# Editing a nanobody against Adaptation to cold protein J

An aspartate, flanked by a proline and a lysine, marks a mostly helical site on the target, Adaptation to cold protein J from Shewanella oneidensis. Every structure and binding effect here is computed, not measured.

Target sequence: MINHFSVLGIKPSAKEDDIKKAYRRLSNKYHPDKLLGASDEEKEQASQQLERVKKAYEVLSDPKLRNAFIRDFNNVIVTDPNSAMRELWDQFYP

Starting nanobody: EVQLVESGGGLVQPGGSLRLSCAASGFTFSKYDMSWVRQAPGKGLEWVAVIFDDGSDTDYVDSVKGRFTISRDNAKKSLYLQMNSLRAEDTAVYYCARRGSVFDPSFLESPLVRGQGTLVTVSS

Here is the predicted structure of the unmutated complex.
Amino acid sequence: MINHFSVLGIKPSAKEDDIKKAYRRLSNKYHPDKLLGASDEEKEQASQQLERVKKAYEVLSDPKLRNAFIRDFNNVIVTDPNSAMRELWDQFYP
Amino acid sequence: EVQLVESGGGLVQPGGSLRLSCAASGFTFSKYDMSWVRQAPGKGLEWVAVIFDDGSDTDYVDSVKGRFTISRDNAKKSLYLQMNSLRAEDTAVYYCARRGSVFDPSFLESPLVRGQGTLVTVSS
């Protein structure tokens, strides 16, 4: 399961404005207009990162999708608590 | 019809200044991030600067940081580039460009929507 909060570099406690700001920052970082003279490989790598950022924003910016993701993420913690707790701990205390 | 018209280019000596303008029409200007890109003679396009739709943030290619300032006036549907301390390597055709939305299905398949450009020549 991809941790969409980690993709945006934000905490699970982040508010809607923080989610939007993180998305704007990362979509600018990977934006194809910065790669106008880049190799096909560089463009593809940036496109893959941008798709991850776009997907994370689609999930976290929609209340229904965000709540469903949080519920599924909590189920991973219950079924594999040591692995999920390590990932969650590293996000709060890097 | 989307139109972007650049102006303000010209011949200037090294160390000089120019201010580029871009008039936009045919779309809701305030809903789009806007960019300047440039093409030096015989070279490919290079991104220069971007400004967010509400003007809240900007970003620049390293070679122009501290010398160029991007700005916008959403009421006048205009984009600007103040170029100071110009160098010979800044010689290029400068294009005003509308940044595509990442949620537009054609975003990854299409180049930036841009105008015809304005020539800036930095020479003694």
């Amino acid at each position: 399961m991809i941790n969409h909060f980690s993709v945006l570099g934000i905490k699970p406690s982040a508010k809607e404005d923080d989610i939007k700001k993180a998305y704007r920052r990362l979509s600018n970082k990977y934006h194809p207009d910065k790669l106008l003279g880049a190799s096909d490989e560089e463009k593809e790598q940036a496109s893959q990162q941008l798709e991850r950022v776009k997907k994370a924003y689609e999930v976290l910016s929609d209340p229904k999708l965000r709540n469903a993701f949080i519920r599924d993420f909590n189920n991973v913690i219950v079924t594999d608590p040591n692995s999920a707790m390590r990932e969650l701990w590293d996000q709060f205390y890097p | 019809e989307v139109q972007l018209v650049e102006s303000g280019g010209g011949l200037v000596q090294p160390g000089g200044s120019l201010r580029l303008s871009c008039a936009a029409s045919g779309f809701t200007f305030s809903k789009y991030d806007m960019s300047w890109v440039r093409q030096a003679p015989g070279k490919g396009l290079e991104w220069v600067a971007v400004i967010f739709d509400d003007g809240s943030d900007t970003d620049y290619v390293d070679s122009v940081k501290g010398r160029f300032t991007i700005s916008r006036d959403n009421a006048k549907k205009s984009l600007y580039l103040q170029m100071n301390s110009l160098r010979a390597e800044d010689t290029a055709v400068y294009y005003c460009a509308r940044r595509g939305s990442v949620f537009d299905p054609s975003f990854l398949e299409s180049p930036l929507v841009r105008g015809q450009g304005t020539l800036v020549t930095v020479s003694s």

That aspartate, target D33, initially meets binder S35, W47, R99 and L112. Numbering is sequential along each chain, and residues belong to the binder unless marked as the target's. Each round edits the baseline, the best design so far.

## Round 1: D54L+D59Y+L108S

Problem: True or false: D54L+D59Y+L108S would cost some binding.

Solution: True; predicted binding falls sharply. In CDR2, D59 hydrogen-bonds to target N28 and forms a salt bridge with target K34, whereas D54 and CDR3's L108 make little contact. Tyrosine cannot keep that bridge, a plausible cause, but no reliable pose emerges.

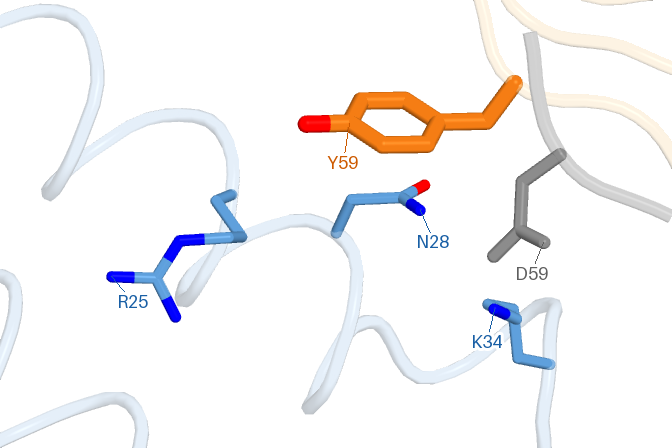
D59Y near target R25, N28 and K34, with the old side chain gray, the new orange and target residues blue. Here and below, any dashes link polar atoms that lie close in one sampled model; the text goes by what most predictions agree on, which may be fewer bonds.

## Round 2: F52D+R99H+F107I

Problem: Is binding preserved, improved or reduced following F52D+R99H+F107I?

Solution: Greatly reduced in the prediction, with no dependable pose. In the baseline, CDR2's F52 lies against target R24 and N28, while in CDR3 R99 pairs with target D33 and F107 covers target H31, P32 and L50. Losing either phenyl ring or the charge could matter.

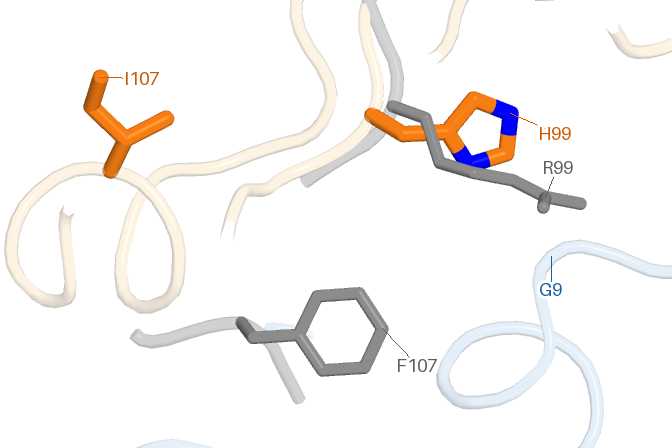
R99H+F107I with target G9, the old binder overlaid on the new pose.

## Round 3: S101N+F107W+E109K

Problem: Is binding worse or better with S101N+F107W+E109K?

Solution: Better, as modelled, and these CDR3 edits enter the baseline. W107 keeps phenylalanine's contacts and adds a hydrogen bond to target Y23, something its ring NH permits. Positions 101 and 109 lack steady contacts before and after, but cannot be denied a share of the credit.

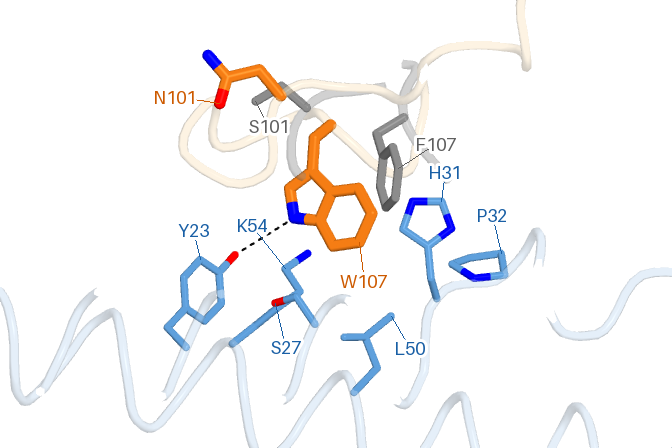
F107W+S101N with target Y23, H31, P32 and L50.

## Round 4: V50N+W107Y

Problem: Is it true that V50N+W107Y would leave binding unaffected?

Solution: Yes, predicted binding is essentially unaffected, so the baseline stays. Y107 keeps touching target L50 and hydrogen-bonds to target H31 instead of Y23. In CDR2, N50 gains a hydrogen bond to target N28 as D59 loses one. These exchanges may cancel.

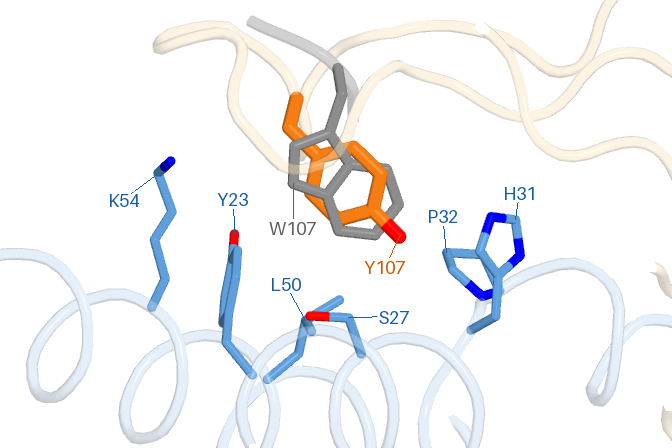
W107Y with target Y23, H31 and L50.

## Round 5: R99H+F103H+W107F

Problem: True or false: R99H+F103H+W107F would weaken binding.

Solution: True; the computed loss is large, and the binder's placement becomes uncertain. The edits disturb R99's salt bridge, W107's hydrogen bond and F103's contacts from CDR3 to target K20, Y23 and Y57. Recurring from round 2, R99H is a suspect, since histidine is shorter and mostly neutral.

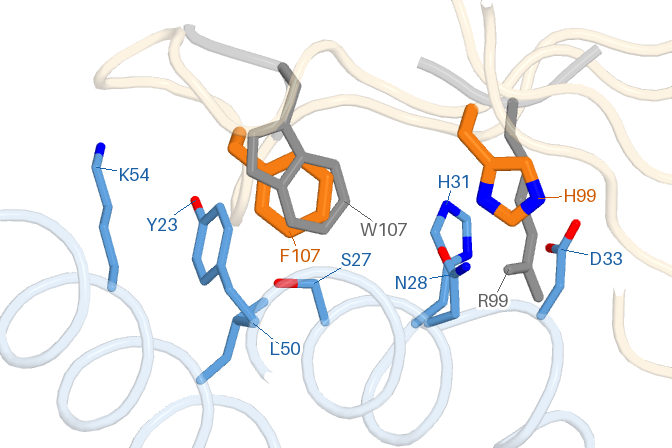
W107F+R99H with target Y23, N28, H31 and D33.

## Round 6: V102W+F103I+P105Y

Problem: Does V102W+F103I+P105Y preserve, improve or reduce binding?

Solution: It reduces predicted binding. In CDR3, V102 touches target Y23 and S27, while W102 spreads across target K20, Y23, R24 and Y57. Y105, replacing a lightly engaged proline, hydrogen-bonds to target Y23, but W107 loses that bond and I103 scarcely reaches the target. Added bulk and the missing proline may reshape the loop.

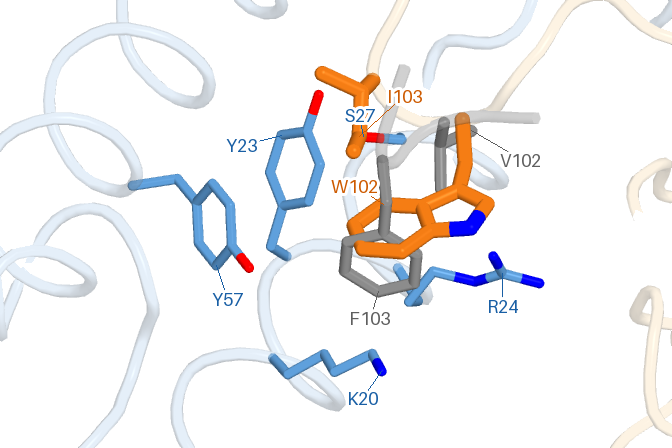
V102W+F103I with target K20, Y23, R24 and Y57.

## Round 7: R99K

Problem: Is binding worse or better with R99K?

Solution: Far worse in the model, with no trustworthy pose. This lone edit shows that positive charge is not enough. Arginine's flat, branched tip can probably hold target N28 and D33 together while resting on target H31, an arrangement lysine's single amine would struggle to copy.

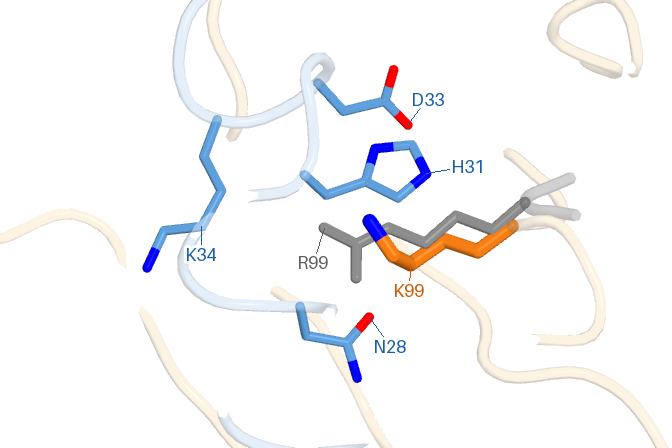
R99K with target N28, H31, D33 and K34.

## Round 8: V102L+W107T

Problem: Would V102L+W107T leave binding unaffected?

Solution: No, predicted binding drops. L102 adds contact with target L50 but loses valine's backbone hydrogen bond to target Y23, and T107 keeps none of tryptophan's contacts. Neither edit can be singled out.

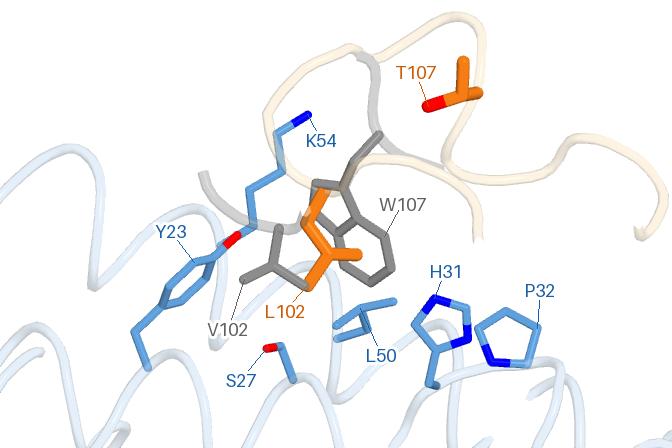
V102L+W107T with target Y23, S27, H31 and L50.

## Round 9: R99K+V102M

Problem: True or false: R99K+V102M would cost some binding.

Solution: True; much of the predicted binding is lost, and no convincing pose remains. R99K does this alone, so the round says little about swapping valine for the longer methionine beside target Y23 and S27.

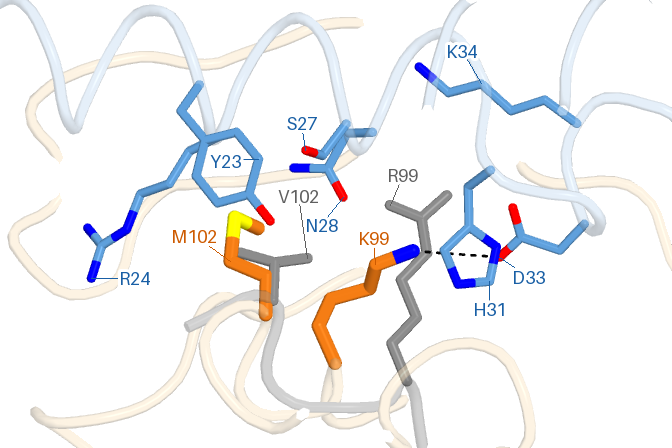
V102M+R99K with target Y23, S27, N28 and D33.

## Round 10: F52R+R99T+F103V

Problem: Is binding preserved, improved or reduced following F52R+R99T+F103V?

Solution: Sharply reduced, as computed, with the pose unresolved. Threonine cannot form R99's salt bridge, F52R would put a positive charge beside target R24, and F103V removes a ring from target Y23 and Y57. The missing R99 may suffice as an explanation.

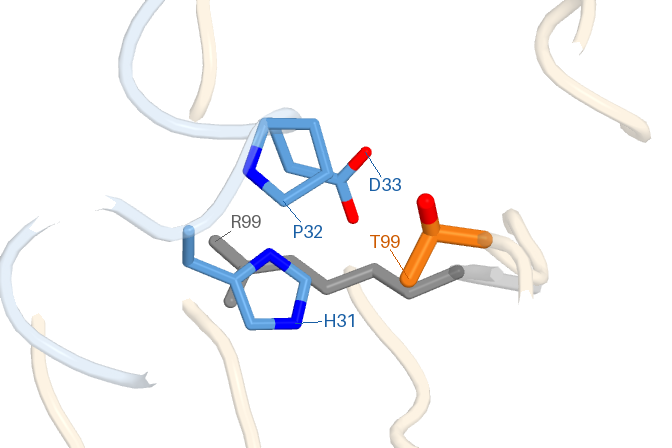
R99T with target H31, P32 and D33, the old binder overlaid on the new pose.

## Round 11: N101S+W107A+K109H

Problem: Is binding worse or better with N101S+W107A+K109H?

Solution: Neither; predicted binding is about the same, and the baseline stays. A107 gives up tryptophan's contacts, and position 101 still has none. H109 gains a hydrogen bond to target E51, while V102 and P105 settle against target R24 and K54, respectively, perhaps compensating.

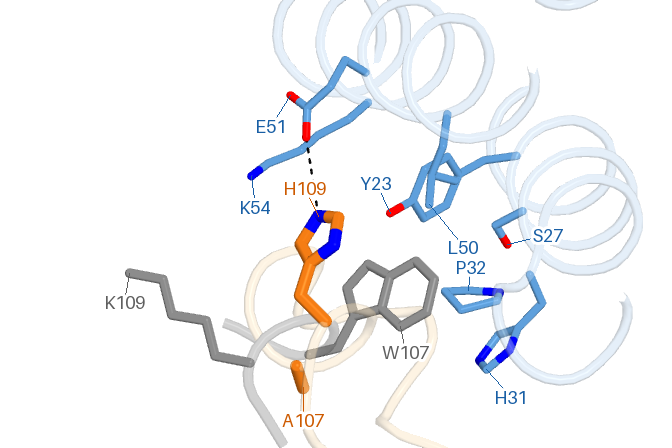
W107A+K109H with target Y23, H31, L50 and E51.

## Round 12: N101S+W107F

Problem: Is it true that N101S+W107F would leave binding unaffected?

Solution: No, modelled binding slips slightly on restoring these starting residues. Of tryptophan's partners, F107 keeps only target L50, and CDR2's D53 loses its salt bridge to target R24. Either loss could contribute.

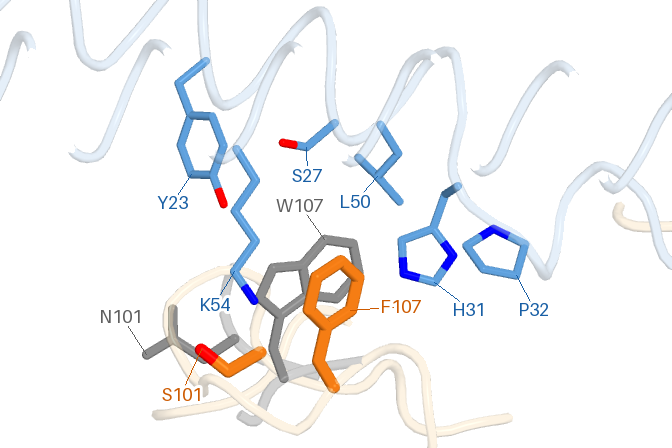
W107F+N101S with target Y23, H31, P32 and L50.

## Round 13: L108I

Problem: True or false: L108I would weaken binding.

Solution: False; predicted binding rises slightly, and L108I joins the baseline. Leucine touches target P32, L50 and K54; isoleucine trades target P32 for E51, while W107 gains target S27. Branching nearer the backbone may fit this helix surface a little better.

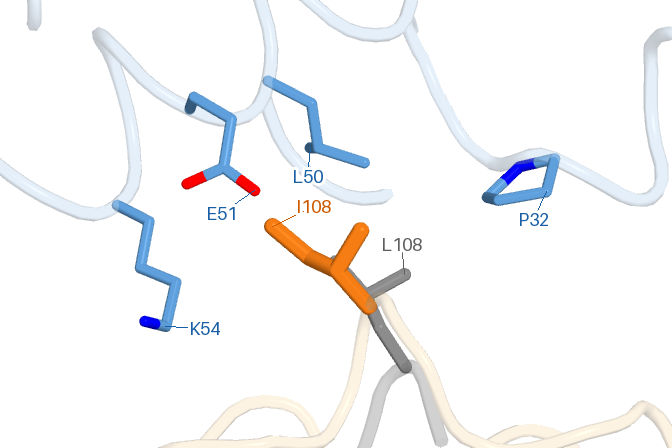
L108I with target P32, L50, E51 and K54.

## Round 14: R99I+L112H

Problem: Does R99I+L112H preserve, improve or reduce binding?

Solution: It greatly reduces predicted binding, leaving no credible pose. Both original CDR3 residues meet target D33. Isoleucine's side chain offers that carboxylate neither charge nor hydrogen bonds, a likely cause, though L112H may contribute.

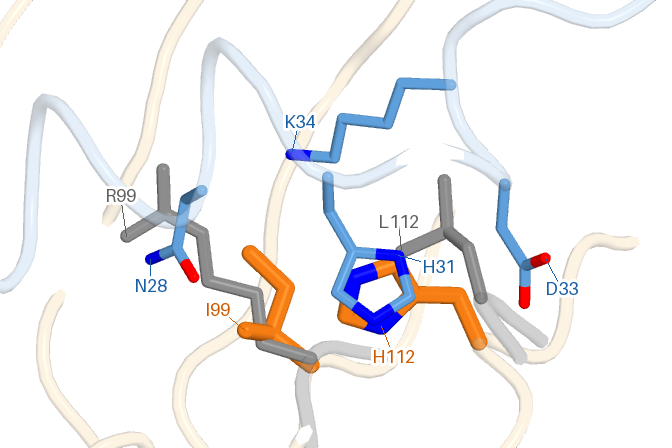
R99I+L112H with target N28, H31 and D33, the old binder overlaid on the new pose.

## Round 15: F103E+I108Y

Problem: Is binding worse or better with F103E+I108Y?

Solution: Worse, as computed. E103 exchanges phenylalanine's broad contact for a hydrogen bond to target Y23, and Y108 loses isoleucine's hold on target L50, E51 and K54. V102 and P105 also lose backbone hydrogen bonds. New contacts at R99 and G100 apparently cannot compensate.

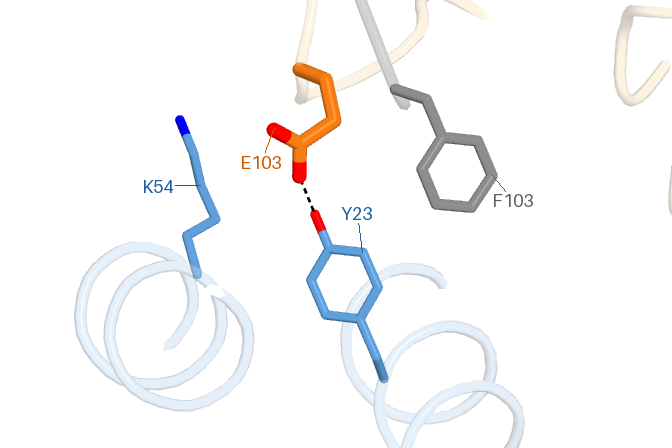
F103E with target Y23 and K54, the old binder overlaid on the new pose.

## Round 16: W107S

Problem: Would W107S leave binding unaffected?

Solution: Yes, predicted binding hardly changes, and the baseline stays. Serine abandons target Y23, S27, H31 and L50, but G100's backbone bonds to target H31 and V102 reaches target L50. The loop seems able to cover for the missing ring.

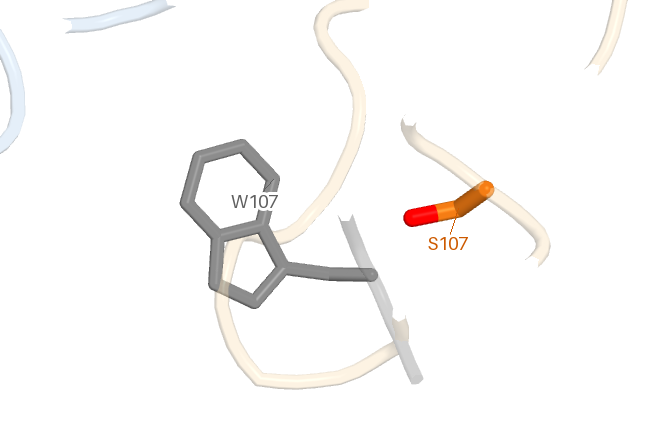
W107S, the old binder overlaid on the new pose, with no target residue near enough to draw.

## Round 17: F103H+W107A

Problem: True or false: F103H+W107A would cost some binding.

Solution: False; predicted binding improves slightly, and both edits are kept. Both old rings make broad contacts, whereas H103 only grazes target K20 and A107 has no lasting partner. P105 now rests on target Y23 and Y57, and V102 on target R24. Smaller side chains may let the loop resettle, though the contacts do not clearly explain the gain.

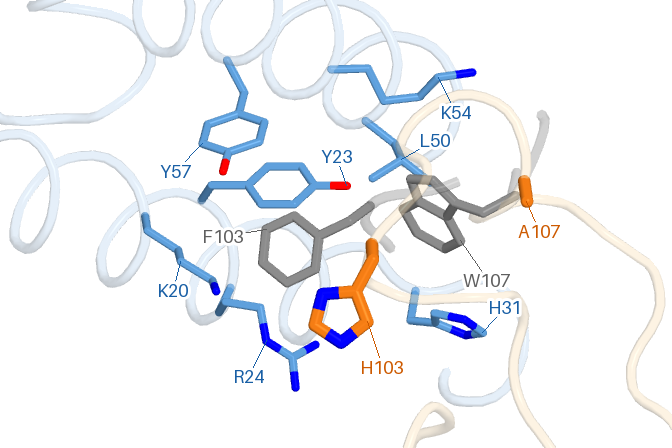
W107A+F103H with target K20, Y23, R24, H31, L50 and Y57.

## The resulting design

The best design, from round 17, carries S101N+F103H+W107A+L108I+E109K. It is predicted to bind far better than the start, with moderate confidence in its interface.

Final sequence: EVQLVESGGGLVQPGGSLRLSCAASGFTFSKYDMSWVRQAPGKGLEWVAVIFDDGSDTDYVDSVKGRFTISRDNAKKSLYLQMNSLRAEDTAVYYCARRGNVHDPSAIKSPLVRGQGTLVTVSS

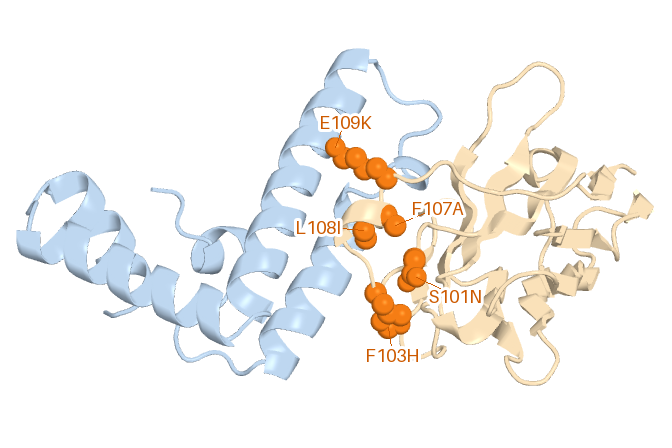
The final complex, with the target pale blue, the binder pale orange and side chains that differ from the start as orange spheres.

## What this target wants

Above all, the predictions favor arginine at 99, facing target N28, H31 and D33. Every design replacing it fares far worse, even with lysine alone.

Around it, the final model places acidic binder D33 and D53 against target R24, D59 against target K34, and S35's hydroxyl by target D33. Aromatic F52 covers target R24 and N28, while the framework supplies W47 for target D33 and K34, and hydrophobic V37 and L45 for target L36. None of these is tested alone.

In CDR3, the predictions slightly favor isoleucine over leucine at 108, beside target L50. Compact V102 and P105 lie on the target's helices, and K109 ends in a salt bridge with target E51, though their separate contributions are unknown. Position 107 tolerates a small side chain, and 103 accepts histidine alongside A107. Combinations that enlarge 102, or pair glutamate at 103 with tyrosine at 108, are best avoided on these predictions.